A phenylalanine in a loop of the DUF1854 domain-containing protein from Paenibacillaceae was the most distinctive feature of the site occupied by a 73-residue minibinder. All structures and effects described here were derived by computation and not by experiment.

The target sequence was: MSHNSNLVFMNRTQMYDVLLYHSREGYLKAVLDGEQMGRVKLVRCFPYSMPDRLISIRTADTGKELLLLPSLDHLQEESRSAAMLELEREYMIPRIERILSIRKKGPEWIWSVDTDYGPSTLHMSILHEGIHELADGRWIVTDDDGRRFELSNVDRMDKQSREQWGKIG

The starting binder was: MTKKEIKRKLKKLLKKVNESPPSDEEIAEMLELAIIVYGPPEADLPILMEEAKQSMGPETMRNILKIMIEEVE

In silico complex, binder last:
């Protein structure tokens, strides 16, 4: 709802015919005007200046813009929730708060962690390719699915986390 | 600046945007109008220009202009 509620009500009678949802594999997909568009991505046109306005829905493979949303308020609740989750995944990096285990299982490494967005299991086939130290002692951990996690202040973490981290570095 | 004048300027810019990537001048004009429609941003104009250049082909720019025209109602 903008600063002029009468104008917003008049615009709100023209909801977009857009369905956004995540597939079983975790990819965002779209149906526009009843037509399946396949895998899509969301782009904030002004990610720092206006993060909640002007959200572009684009094909994931070519980047062709399918629809430009004035805001997420034009989406029904289920699609709005899927869009918010997708934007959080694309523009925010979860922070690892605790490392429960790091184990090698066959050809892959499996991490069980607690993050500020809940528990996660990370699968990494090549450990050193998934872990990158930033200049300030922070680390970016990337799993095989391309999900990124931030790990910082390991020396100040609980004993279990420090022990698990010691297994790899 | 009145709502009618803002809308007129947006429509003029919309007509100027073609199939080529928008020029820096066209992006700057759009951003000046966006400040009037949405209010001043916390980010400086060079940051706004970089954001726009990273996100914008002519189709996105035209759609942004159309959205702003509708919101100036």
């Amino acid at each position: 709802m903008s600063h002029n509620s009468n104008l917003v009500f008049m615009n709100r009678t023209q909801m977009y015919d857009v369905l956004l949802y995540h597939s079983r594999e975790g990819y965002l997909k779209a149906v526009l005007d009843g037509e399946q568009m396949g895998r899509v991505k969301l782009v904030r046109c002004f990610p720092y200046s206006m993060p909640d306005r002007l959200i572009s829905i684009r094909t994931a493979d070519t980047g062709k813009e399918l629809l430009l949303l004035p805001s997420l308020d034009h989406l029904q609740e289920e699609s709005r929730s899927a869009a918010m989750l997708e934007l959080e995944r694309e523009y925010m990096i979860p922070r690892i708060e605790r490392i429960l285990s790091i184990r090698k299982k066959g050809p892959e490494w499996i991490w069980s962690v607690d993050t500020d967005y809940g528990p996660s299991t990370l699968h990494m086939s090549i450990l050193h390719e998934g872990i990158h130290e930033l200049a300030d002692g922070r680390w970016i951990v990337t799993d095989d699915d391309g999900r990124r996690f931030e790990l910082s202040n390991v020396d100040r973490m609980d004993k279990q986390s420090r022990e698990q981290w010691g297994k790899i570095g | 600046m009145t709502k009618k004048e803002i809308k007129r300027k947006l429509k003029k810019l919309l007509k100027k945007v073609n199939e080529s990537p928008p020029s820096d001048e066209e992006i700057a004009e759009m951003l000046e109008l966006a400040i009037i429609v949405y209010g001043p941003p916390e980010a400086d104009l060079p940051i706004l220009m970089e954001e726009a250049k990273q996100s914008m082909g002519p189709e996105t720019m035209r759609n942004i202009l159309k959205i702003m025209i509708e919101e100036v109602e």

That phenylalanine, target F46, was surrounded by binder L31, E51, A52 and M56, while the binder's fourth helix lay across target L54, E65 and L68. Each mutant was built on and compared with the best design so far, termed the reference.

T60V, within the binding region, was predicted to strongly disfavor binding. Binder T60 had rested against target E65 and hydrogen-bonded to it. Valine is similar in size but lacks the hydroxyl, so the missing bond was a plausible cause, although the mutant could not be placed reliably.

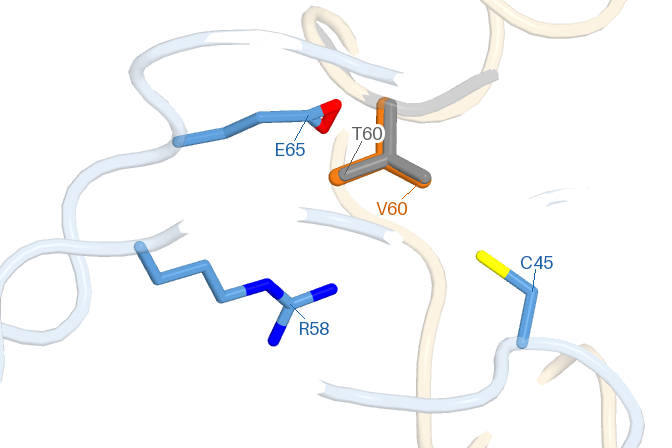
T60V near target C45, R58 and E65, with the old side chain in gray, the new one in orange and target residues in blue. Only one of the repeated predictions is pictured each time, with dashes for its possible hydrogen bonds; the text follows the consensus of the predictions, so the two can differ.

E73D presumably left the binder on par with the reference. Neither acidic side chain engaged the target steadily from the binder's C terminus.

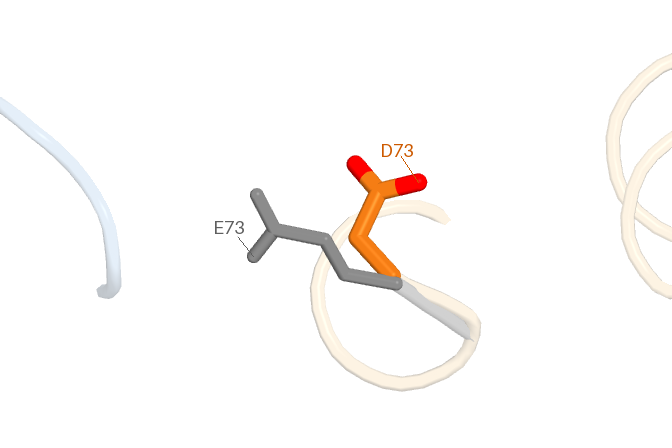
E73D, with no target residue close enough to be drawn.

For Y38N/E51L, the prediction was that binding deteriorated. Binder Y38 had lain against target M50 and R53, while binder E51 had contacted target F46, P47 and Y48 and hydrogen-bonded to Y48 and S49. No dependable pose emerged, and the two effects could not be separated.

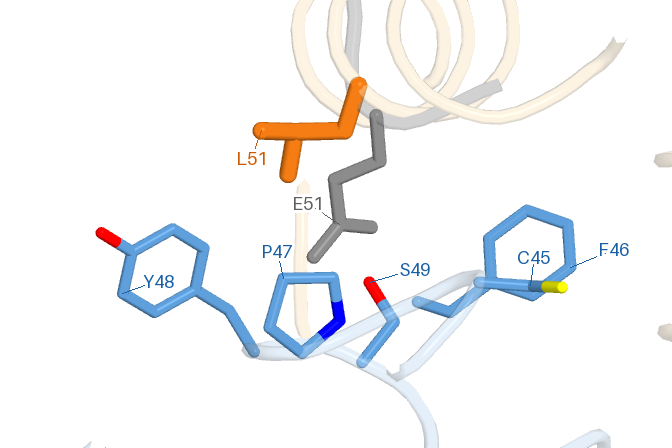
E51L beside the target loop from C45 to S49.

Q54E/S55N, in the third helix, was predicted to favor binding and became the reference. Binder Q54 had lacked a steady partner, whereas E54 formed a salt bridge with target R148. In a shifted pose, binder N55 kept the serine's hydrogen bonds, added one to the backbone of target R44, and reached V43 and P47. Both the charge pairing and the longer amide may have helped.

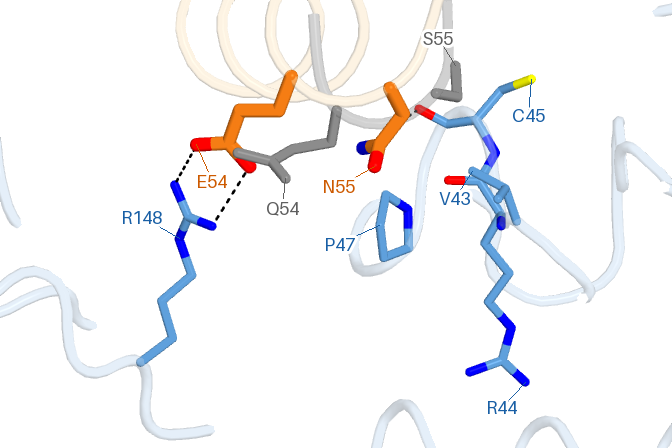
S55N and Q54E with target V43, R44, C45, P47 and R148.

In modelled binding, A52L/I64Q made the binder inferior to the reference. Binder L52 still met target F46, but binder M56 no longer did, and Q64 retained target F9 and L54 while losing L68. Crowding around the phenylalanine or a poor fit of the long amide among hydrophobic residues could have been responsible.

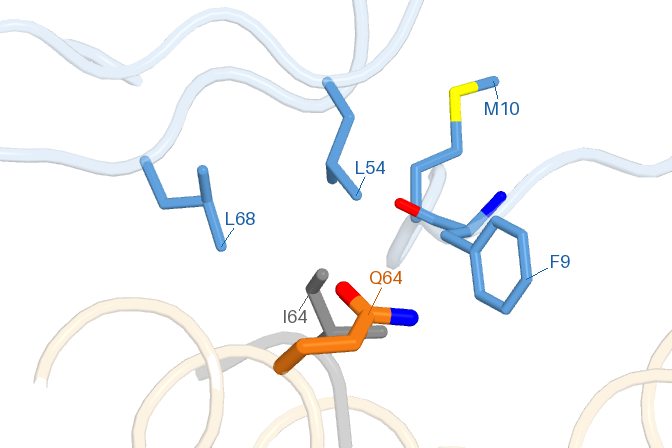
I64Q with target F9, M10, L54 and L68.

The computed result for D44E/E54W was weaker binding. Binder residue 44 lost its contact with target H132, and W54 merely grazed target R148 as the pose shifted. Removal of the salt bridge was a reasonable explanation, though it was not tested alone.

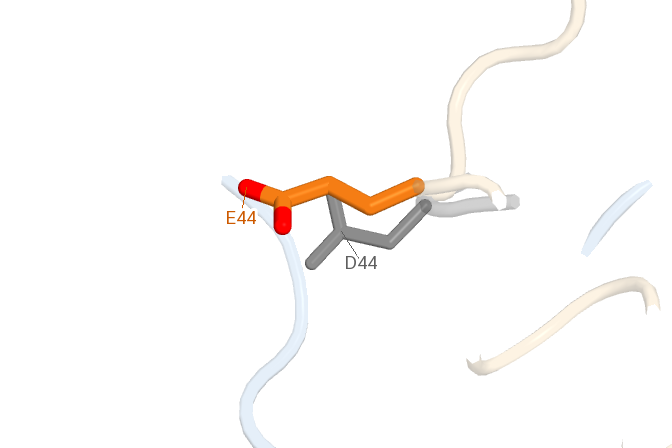
D44E, with no target residue near enough to appear.

A43V/N55E was likewise predicted to disfavor binding. The pose changed, and binder residue 43 moved from target S49 to Y48. Binder E55 gained a salt bridge with target R58 but gave up the backbone hydrogen bonds to R44 and C45. Unlike asparagine, a charged glutamate cannot donate to a backbone carbonyl, which may have contributed.

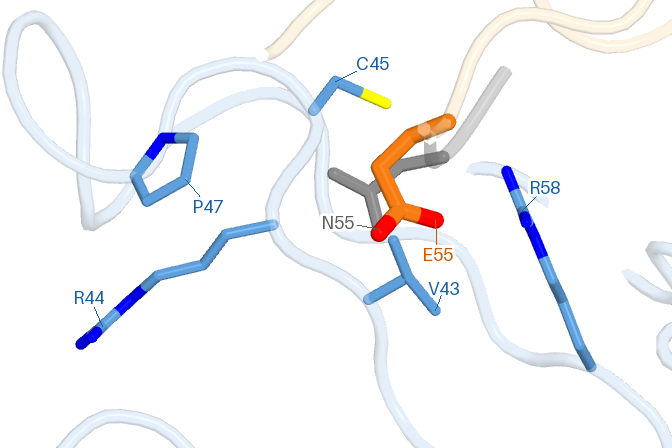
N55E with target V43, R44, C45, P47 and R58.

With D44K, expected binding was comparable to that of the reference. Binder D44 had leaned on target H132, whereas lysine only brushed target E133. Tolerance of the charge reversal suggested that this contact mattered little.

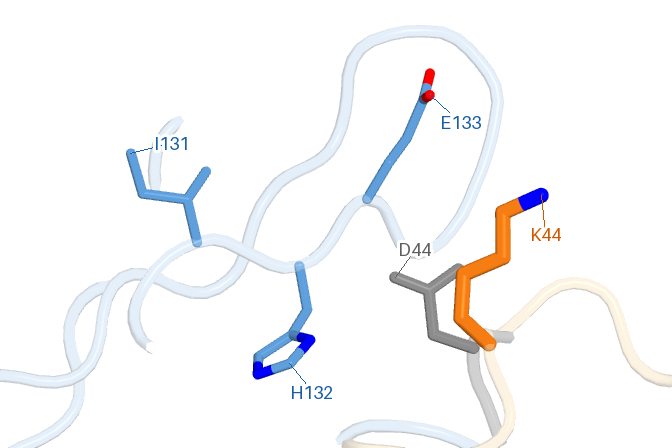
D44K with target I131, H132 and E133.

For E51W, modelled binding declined. The tryptophan kept target P47 and reached Y91 and the R44 backbone, but abandoned the glutamate's contacts with F46, Y48 and S49. The binder shifted, and its A52 also left target F46. The bulky indole probably did not fit against the loop as the slimmer glutamate had.

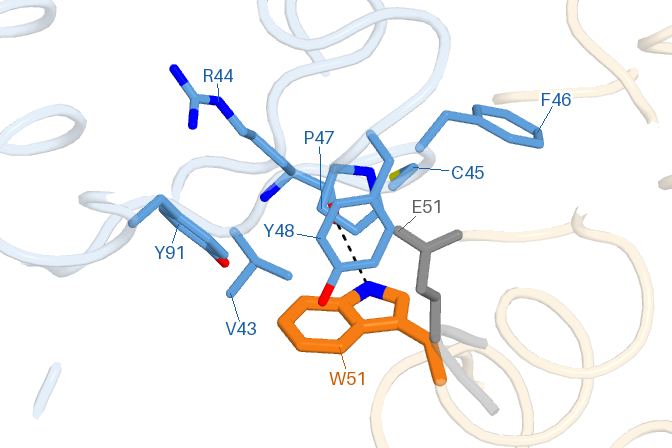
E51W with target R44, F46, P47, Y48 and Y91.

I35V/Y38Q, in the second helix, had a neutral influence on predicted binding. Binder residue 35 lost only a marginal contact with target L7. Binder Y38, which in this reference lay on target L7, V8 and F9, gave way to a glutamine hydrogen-bonded to target R53, perhaps an even exchange.

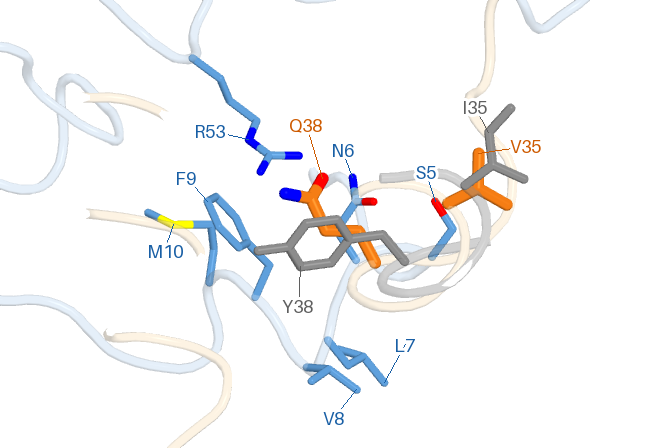
Y38Q and I35V with target S5 through M10 and R53.

I64T made the binder superior in predicted binding and was carried forward. Isoleucine had touched target F9, L54 and L68, whereas threonine touched only L54. Elsewhere, binder Y38 regained target R53 and binder M56 reached target C45. The smaller, still β-branched side chain may have let neighboring residues settle, since its own contacts did not explain the gain.

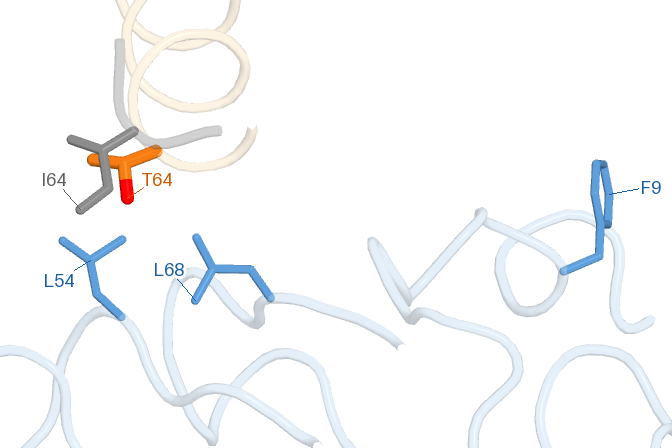
I64T with target F9, L54 and L68.

For E51Y/E59G, computed binding deteriorated sharply. Binder Y51 kept target P47 and hydrogen-bonded to Y91, but lost F46, Y48 and S49 as the pose moved. Binder residue 59 remained at the fringe of target E65. The ring may have displaced the binder from the loop, and glycine could also have loosened the fourth helix.

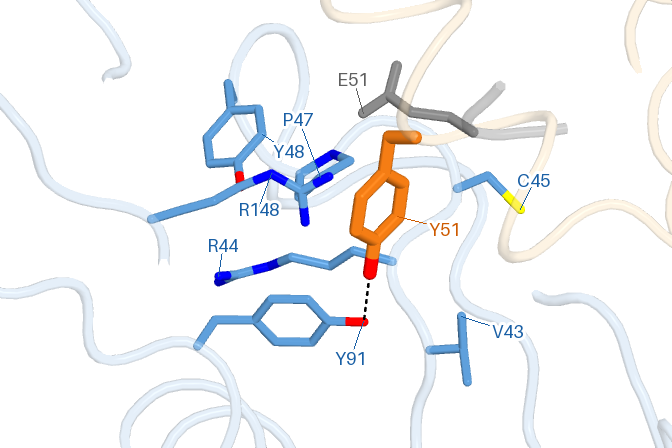
E51Y with target C45, P47, Y48, Y91 and R148.

L31T, within the binding region, was predicted to be neutral. The shorter threonine scarcely reached target F46, against which leucine had packed. New contacts from binder P41 and E42 to target S49 may have compensated.

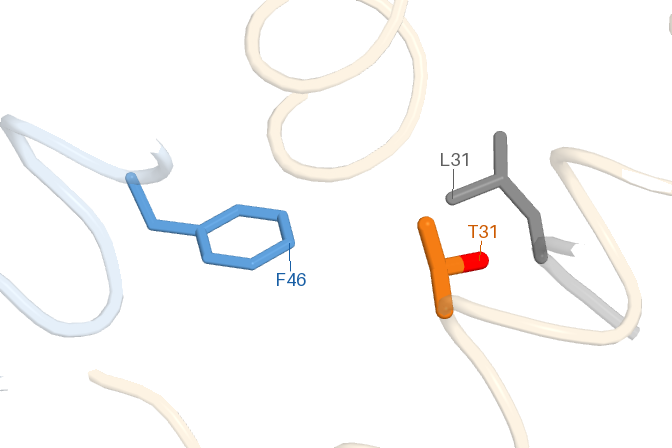
L31T beside target F46.

V17A/I47Q presumably left binding level with the reference. Binder residue 17 had no lasting target contact in either form, and residue 47 traded packing against target H132 for glancing contacts with Y48 and S49. Both positions appeared peripheral.

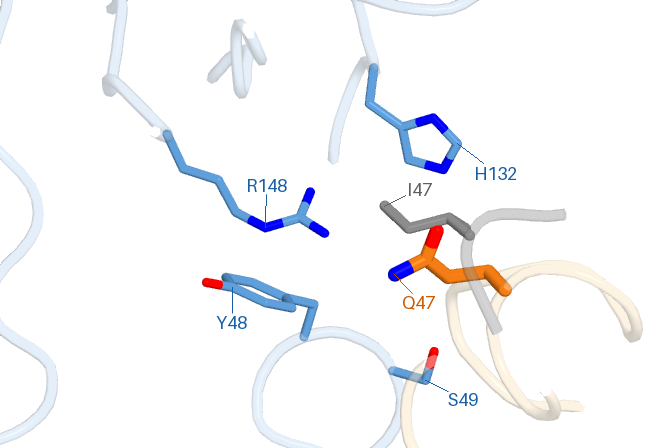
I47Q with target Y48, S49, H132 and R148.

For P41K/M61V, predicted binding improved, and this mutant became the reference. Neither original residue had contacted the target steadily; afterwards, binder K41 only skimmed target A135 and binder V61 remained unengaged. Binder Y38 gained target M50, while binder A43 lost target S49. These small changes did not account for the improvement.

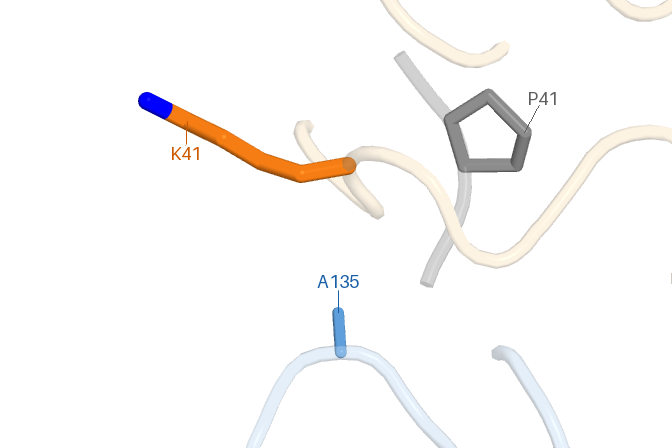
P41K near target A135.

E51K had a neutral influence on modelled binding. Lysine lost the hydrogen bonds to target Y48 and S49 and approached the like charge of R148, yet it preserved the packing against F46, P47 and Y48. A flexible, unbranched chain along this loop therefore seemed more important than its charge or hydrogen bonds.

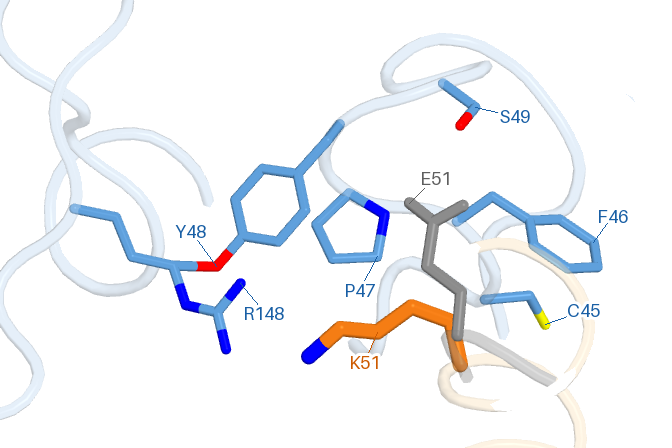
E51K with target C45 through S49 and R148.

In expected binding, E51F/I67T made the binder far inferior to the reference. In a shifted pose, binder F51 met target P47, Y48 and R148 but lost F46 and the loop hydrogen bonds. Binder T67 kept target P70 but no longer covered L54 and L68. Both the rigid ring and the reduced hydrophobic contact could have contributed.

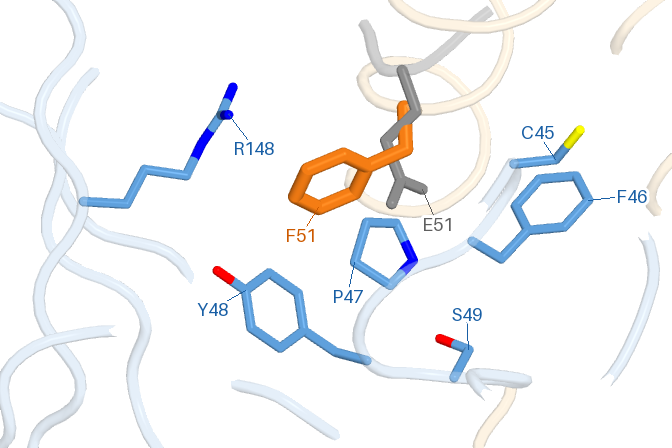
E51F with target C45 through S49 and R148.

The best design overall thus carried P41K/Q54E/S55N/M61V/I64T. It had a confidently modelled interface and was predicted to bind far better than the starting binder.

Its sequence was: MTKKEIKRKLKKLLKKVNESPPSDEEIAEMLELAIIVYGPKEADLPILMEEAKENMGPETVRNTLKIMIEEVE

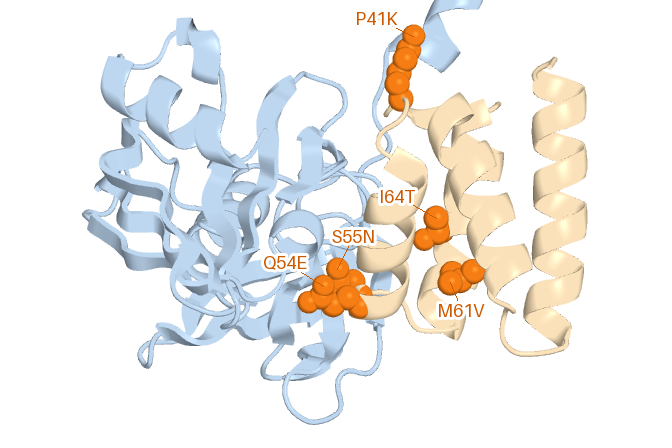
The final complex, with the target in pale blue, the binder in pale orange and side chains differing from the start as orange spheres.

Taken together, the predictions favored a binder that enclosed target F46 with nonpolar residues, here L48, A52 and M56, and laid a slender glutamate or lysine along the same loop from position 51. They also favored the pair of glutamate at binder position 54, near target R148, and asparagine at 55, bonded to the backbone of target R44 and C45, although only the asparagine's contacts persisted in the final interface. On the binder's fourth helix, the preferred arrangement was a threonine hydroxyl at 60 facing target E65, a compact threonine at 64 against target L54, and probably a hydrophobic residue at 67 spanning target L54, L68 and P70.

Binder positions 31, 38, 44 and 47 tolerated some variation, and K41 and V61 were favored together for no evident reason. The clearest changes to avoid were valine at binder position 60 and an aromatic ring at 51. The evidence against leucine at 52, tryptophan at 54, glutamate at 55, glutamine at 64 and threonine at 67 was less direct, because each appeared only alongside another substitution.